Engineer: This site on the CinA C-terminal domain-containing protein from Anaerolinea mixes acidic, basic and hydrophobic side chains around an exposed strand. A binder has to replace the water on that surface while accommodating both kinds of charge. How does a 65-residue minibinder approach it?

The target sequence is: MTKENEEILSLSREVGDLLRQHGWYLVTAESCTGGLVGNWITDIPGSSDYYLGGVIAYANEVKQALLGVSASSLAQFGAVSPEVAREMASGIRHLFSQKFPIEKLVGIGVTGVAGPGGGTPQKPVGLVWIAVEAPQVQRVERFLWQGDRRQNKAFSAYRALSLLKEELLAWEESTHGKR

The starting binder is: MDDFNKLARIAVDIVEYLESKGHKVELQVRRDNSKGNDVVATIKFIVDGEEYIIPVLKDDIELLQ

In silico complex, binder last:
Amino acid sequence: MTKENEEILSLSREVGDLLRQHGWYLVTAESCTGGLVGNWITDIPGSSDYYLGGVIAYANEVKQALLGVSASSLAQFGAVSPEVAREMASGIRHLFSQKFPIEKLVGIGVTGVAGPGGGTPQKPVGLVWIAVEAPQVQRVERFLWQGDRRQNKAFSAYRALSLLKEELLAWEESTHGKR
Amino acid sequence: MDDFNKLARIAVDIVEYLESKGHKVELQVRRDNSKGNDVVATIKFIVDGEEYIIPVLKDDIELLQ
Repeated sequence: MTKENEEILSLSREVGDLLRQHGWYLVTAESCTGGLVGNWITDIPGSSDYYLGGVIAYANEVKQALLGVSASSLAQFGAVSPEVAREMASGIRHLFSQKFPIEKLVGIGVTGVAGPGGGTPQKPVGLVWIAVEAPQVQRVERFLWQGDRRQNKAFSAYRALSLLKEELLAWEESTHGKR
Repeated sequence: MDDFNKLARIAVDIVEYLESKGHKVELQVRRDNSKGNDVVATIKFIVDGEEYIIPVLKDDIELLQ
């Protein structure tokens, strides 16, 4: 097992432990990462305790049909945008809210241009938006990765998990730091 | 469009301008509705490795039309 693989497993395990501690469920909406976020989470034995599933919304039509991403956001801002990333995270939470309390759902949305093609001057190869939506919290981050296609997918999935860890730790401090 | 999306869009316009001038820029926009204070969001820019954190007040959002 390489050092990079060990870091991925360690982060995935930490995220899982934090999700259990908060009593939250993770749901994922992935595009350019191709399911890599869900794959790394499910590498952890027992992750079905806190990971419910997700959608790989690779086509814009799937983003609209399954996640409720608005046609106007796609037309005006394109799929690789803070608006669409946020709508993906919100949409996956709402999709699972039919069976699970929405106040216990945290969603990740990831959309970007992994490359080597598909970039423009305004949206170059390596541009990725990552959104996290938790109860009371909305967060989007923009990255411009400089790797190849597989590296950009991996960087994005790893950052999505580390961003989630940051939010789970921040939530823990806000509820326990009052002591 | 809600206020978070308006704020994120303004931040993206700033990022694109800075990148057009040759800077490397990372961006975070975060809103935490649980706190109930005057700060409604935070924008963080990392420009060429330097961090700039901007708290956004409720009155600031109302001026962003």

Analyst: Every structure and outcome here is computed, and no binder has been made or measured. The binder's first strand pairs with the target backbone from Q138 to R142, while its first helix lies across target P82, E83 and R86. Each candidate is built on and compared with the reference, the best design so far.

Engineer: What does R31Y do in the binder's strand?

Analyst: Predicted binding is about the same, so the reference stays. Tyrosine removes a positive charge near target R86 and keeps the backbone hydrogen bond to target Q138, but gives up arginine's additional hydrogen bond there. Those effects may cancel.

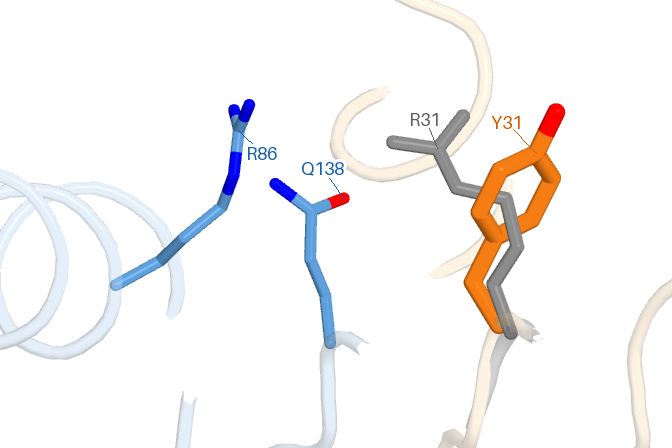
R31Y is shown with the old side chain in gray, the new one in orange, and target R86 and Q138 in blue. In every panel, a dashed line is a polar contact in that particular model; the text goes by what most predictions agree on, which may be fewer bonds.

Engineer: And N5Y, in the binder's helix?

Analyst: That candidate is predicted to bind more weakly. Asparagine hydrogen-bonds to target R86; tyrosine rests against that arginine and bonds to target E87 instead. Binder V12 also loses contact with target P82, so the ring may be displacing the helix.

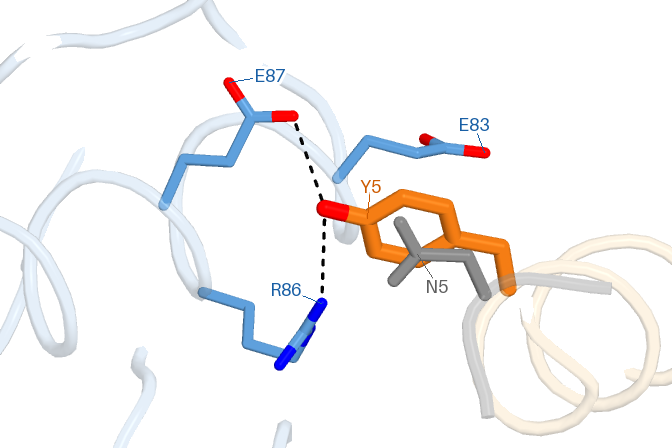
N5Y is shown beside target E83, R86 and E87.

Engineer: What about F4D, next door?

Analyst: It brings a large predicted loss. Phenylalanine nestles among target R86, Q138, R139 and V140, whereas aspartate reaches only R86. Binder V29 also comes away from target V140. A new salt bridge with R86 apparently cannot replace a ring spanning the target's helix and strand.

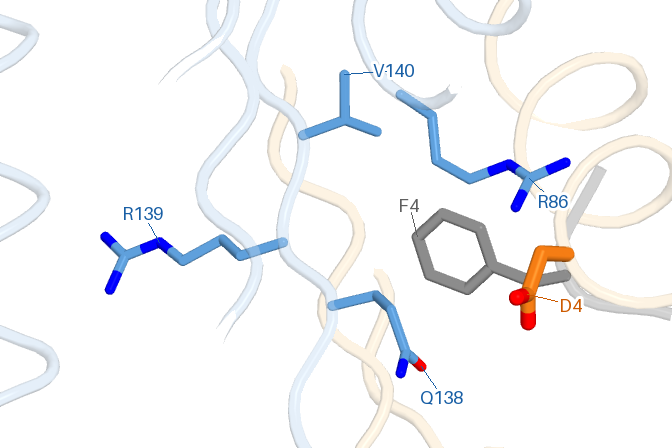
F4D is shown with target R86, Q138, R139 and V140.

Engineer: How does N5Q fare?

Analyst: The modelled interaction is essentially unchanged. The longer amide still touches target E83 and hydrogen-bonds to target R86, and its added packing against that arginine brings no evident benefit. The starting design remains the reference.

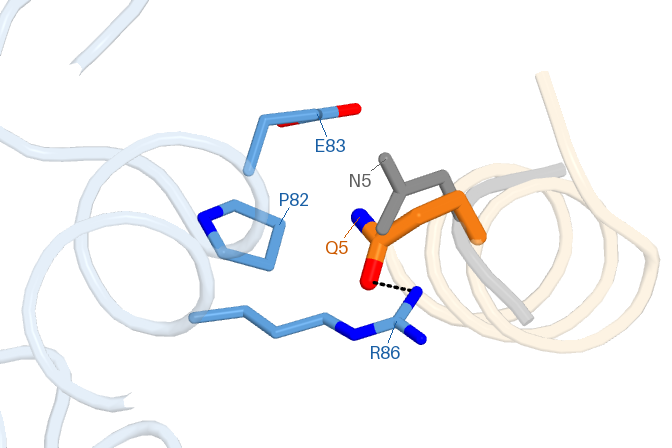
N5Q is shown near target P82, E83 and R86.

Engineer: Suppose Q28R, R31K and S34R come together.

Analyst: This candidate is predicted to bind more tightly and becomes the reference. In the binder's strand, R28 turns a hydrogen bond with target E141 into a salt bridge, though it approaches target R159. K31 keeps the backbone pairing without crowding target R86. In the following loop, R34 adds contact with target W171, and binder N33 gains a hydrogen bond to the backbone of target Q136. Any of these could help, and no single replacement can take the credit.

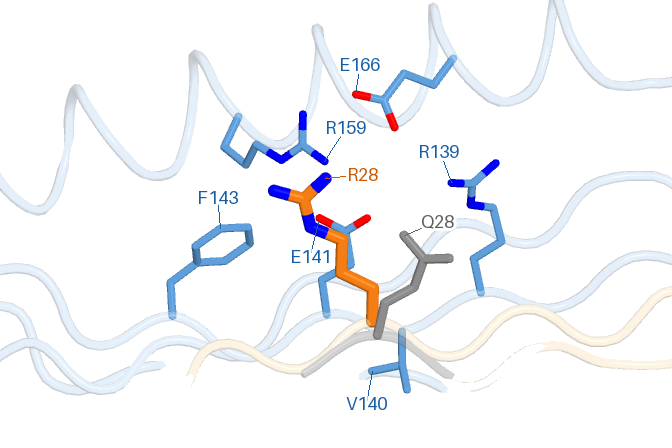
Q28R is shown with target residues including R139, E141 and R159.

Engineer: From there, what about N5D, N33D and R34S?

Analyst: Predicted binding holds level, and the set is not kept. Binder D5 forms a salt bridge with target R86, while the loop loses its contact with target W171 and part of its hold on target Q136. A gain in one place may offset a loss in the other.

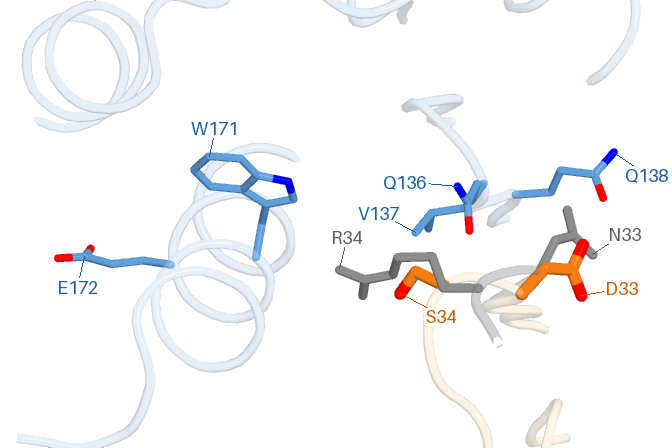
R34S and N33D are shown near target Q136, Q138 and W171.

Engineer: What happens with R30L in the strand?

Analyst: The modelled interaction gets much weaker. Arginine lies against target V137 and R139 and forms a salt bridge with target E167. Leucine retains only the R139 contact. The bridge and broader packing seem to outweigh any repulsion between the arginines, and a new bridge from binder R28 to target E166 does not compensate.

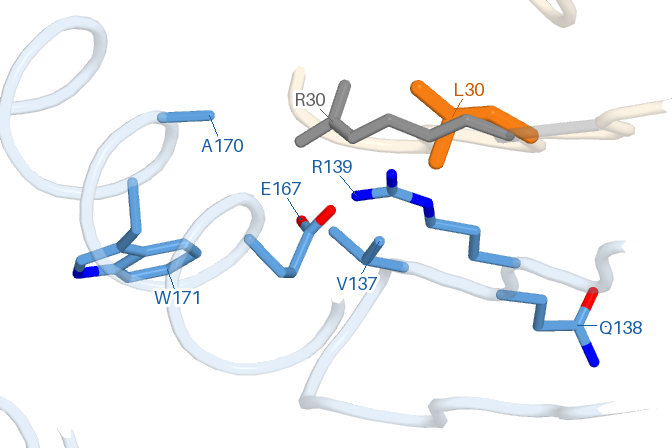
R30L is shown with target V137, R139 and E167.

Engineer: And N33D alone?

Analyst: There is no appreciable predicted change, so N33 stays. Aspartate preserves the packing and backbone pairing with target Q136. It loses asparagine's extra hydrogen bond to that backbone, which therefore looks dispensable.

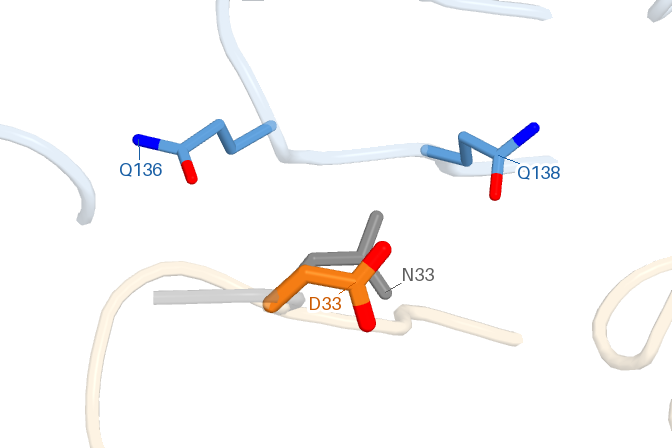
N33D is shown beside target Q136 and Q138.

Engineer: What do F4D, N5E and L27D do together?

Analyst: The predicted loss is large. This candidate cannot be placed reliably on the target, so contacts cannot explain it. In the reference, F4 is well packed and L27 leans on target W129. Putting charges at both hydrophobic positions is a plausible cause, especially given F4D alone.

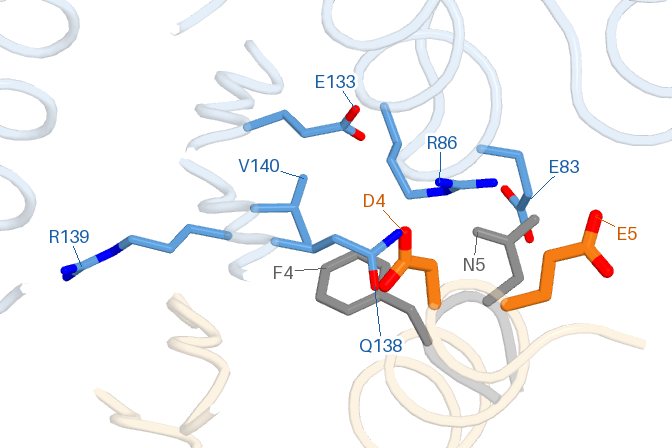
F4D and N5E are shown near target E83, R86 and V140, with the candidate laid onto the reference's pose.

Engineer: How about V29I, K31N and R34S?

Analyst: Binding is expected to be much the same, and the reference stands. I29 holds target V140 as valine does, and N31 adds a hydrogen bond to target Q138. S34 only grazes target Q136 and misses W171, while binder R28 loses its bridge to target E141. New hydrogen bonds may balance those losses.

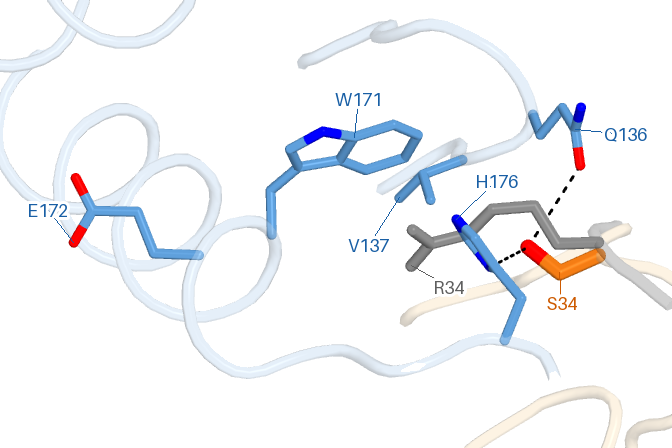
R34S is shown with target Q136, V137 and W171.

Engineer: What follows from R9K, R30L and K31F?

Analyst: The candidate is predicted to bind more weakly. In the helix, R9 touches target F77 and pairs with target E83, but lysine makes no lasting contact despite its matching charge. L30 again lacks the bridge to target E167, and F31 simply keeps the backbone bond. The contacts do not explain why the loss is smaller than with R30L alone.

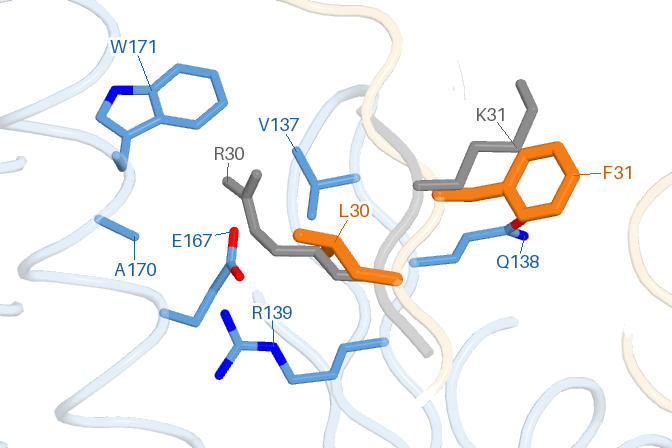
R30L and K31F are shown near target Q138, R139 and E167.

Engineer: And D2Q, F4D and D32L?

Analyst: They give a predicted loss. Near the binder's N terminus, Q2 gives up the salt bridge to target R86, and D4 keeps none of the ring's contacts. L32 touches target V137 just as aspartate does. The damage probably lies around target R86, although this candidate does not separate the replacements.

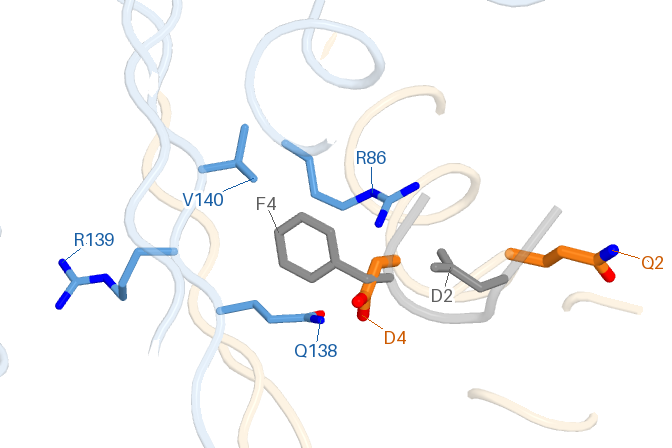
F4D and D2Q are shown with target R86, Q138, R139 and V140.

Engineer: What does R28H do?

Analyst: It leaves predicted binding about where it is, so R28 stays. Histidine trades the salt bridge with target E141 for a hydrogen bond and adds contact with target F143. This position seems to accept different polar partners for the glutamate.

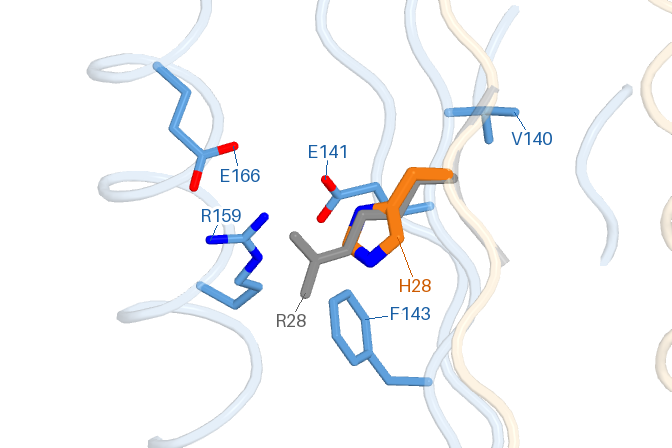
R28H is shown beside target E141, F143 and R159.

Engineer: What about R30Y, K31Q and D32F?

Analyst: Much weaker binding is predicted. Y30 hydrogen-bonds to target R139 but loses target V137 and the bridge to E167, and binder R34 leaves target W171. Q31 and F32 keep their predecessors' contacts. That points toward position 30, in line with R30L, without isolating it.

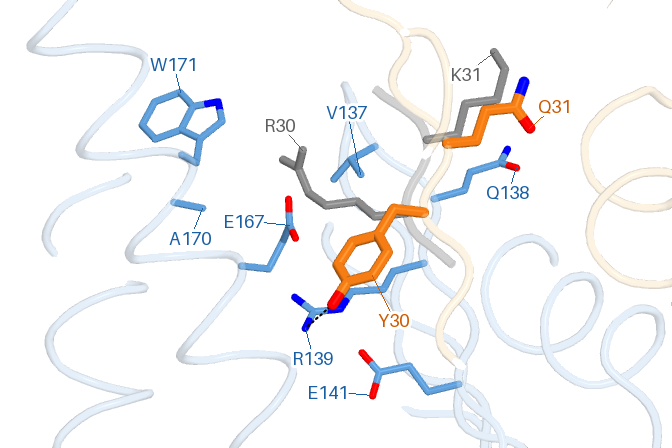
R30Y and K31Q are shown with target Q138, R139 and E167.

Engineer: And K31Q by itself?

Analyst: The modelled interaction is about as strong as before, and K31 stays. Glutamine keeps the backbone bond to target Q138, which needs no particular side chain. This makes K31Q an unlikely source of the previous loss.

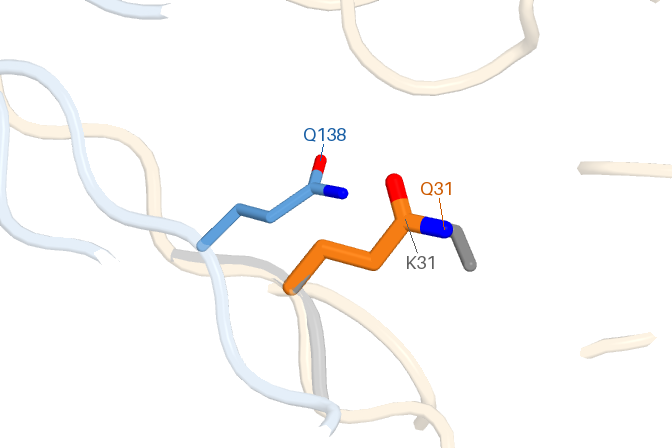
K31Q is shown next to target Q138.

Engineer: How does N5D fare by itself?

Analyst: It gives a predicted gain, and this candidate becomes the reference. Aspartate converts the hydrogen bond with target R86 into a salt bridge, and both it and binder D2 now rest against that arginine. The attraction appears to outweigh having target E87 nearby. The accompanying loop replacements may have masked this benefit earlier.

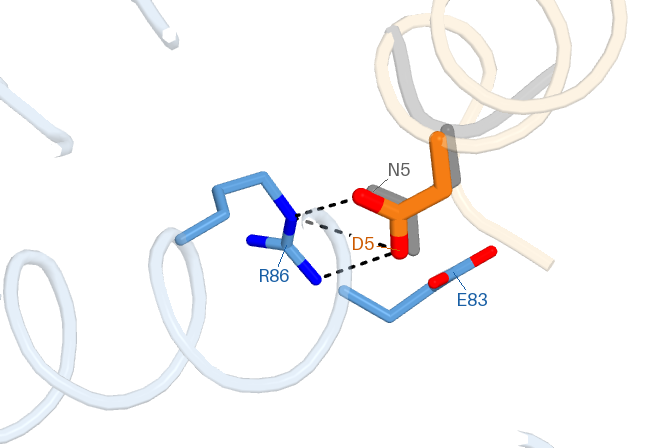
N5D is shown with target E83 and R86.

Engineer: What happens with A8R, E19V and R34Q?

Analyst: Predicted binding falls sharply. No dependable bound arrangement emerges, so any explanation is tentative. In the reference, binder A8 sits against target P82, E19 forms a salt bridge with target R142, and R34 touches target Q136 and W171. Arginine may be too bulky at position 8, and valine cannot keep the bridge.

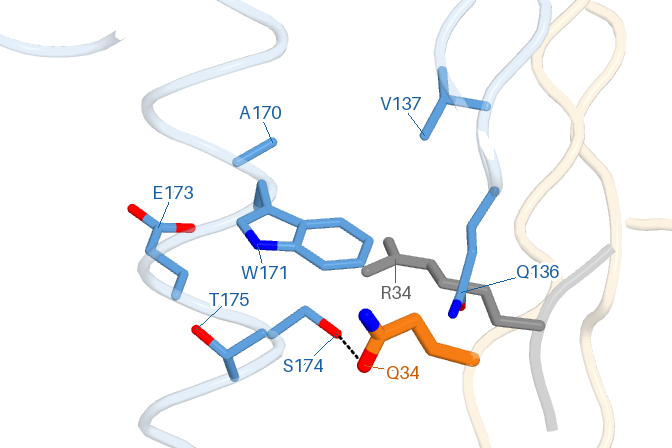
R34Q is shown near target Q136, V137 and W171.

Engineer: Which design comes out best overall?

Analyst: The one carrying N5D, Q28R, R31K and S34R. It is predicted to bind more tightly than the start, with a confidently modelled interface.

Its sequence is: MDDFDKLARIAVDIVEYLESKGHKVELRVRKDNRKGNDVVATIKFIVDGEEYIIPVLKDDIELLQ

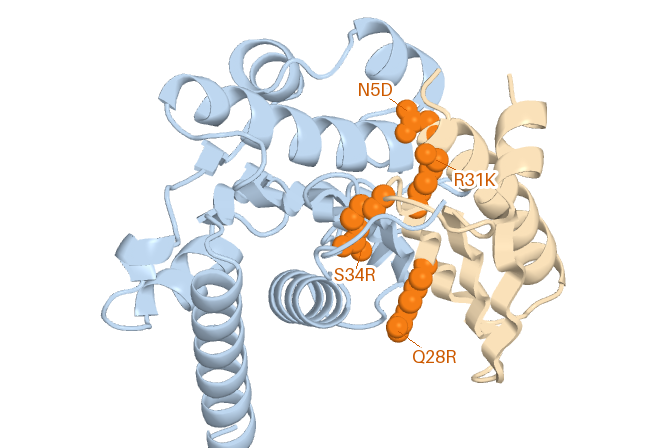
The whole final complex is shown with the target in pale blue, the binder in pale orange, and side chains that differ from the start as orange spheres.

Engineer: So what does this target want from a binder?

Analyst: The predictions favor a paired strand with a helix packed alongside. The clearest side-chain preferences on the binder are a phenylalanine at 4 spanning target R86 and V140, an arginine at 30 reaching target E167, and a short acid at 5 facing target R86. Combined replacements suggest, less firmly, keeping an acid at 2 and 19, a small residue at 8, arginine at 9 and a hydrophobic residue at 27.

Binder position 28 accepts arginine or histidine opposite target E141, and position 31 tolerates variety, probably because it pairs through its backbone. The predictions disfavor a bulky ring at 5, an acid in place of the ring at 4, and removing the charge at 30 merely because a target arginine is close.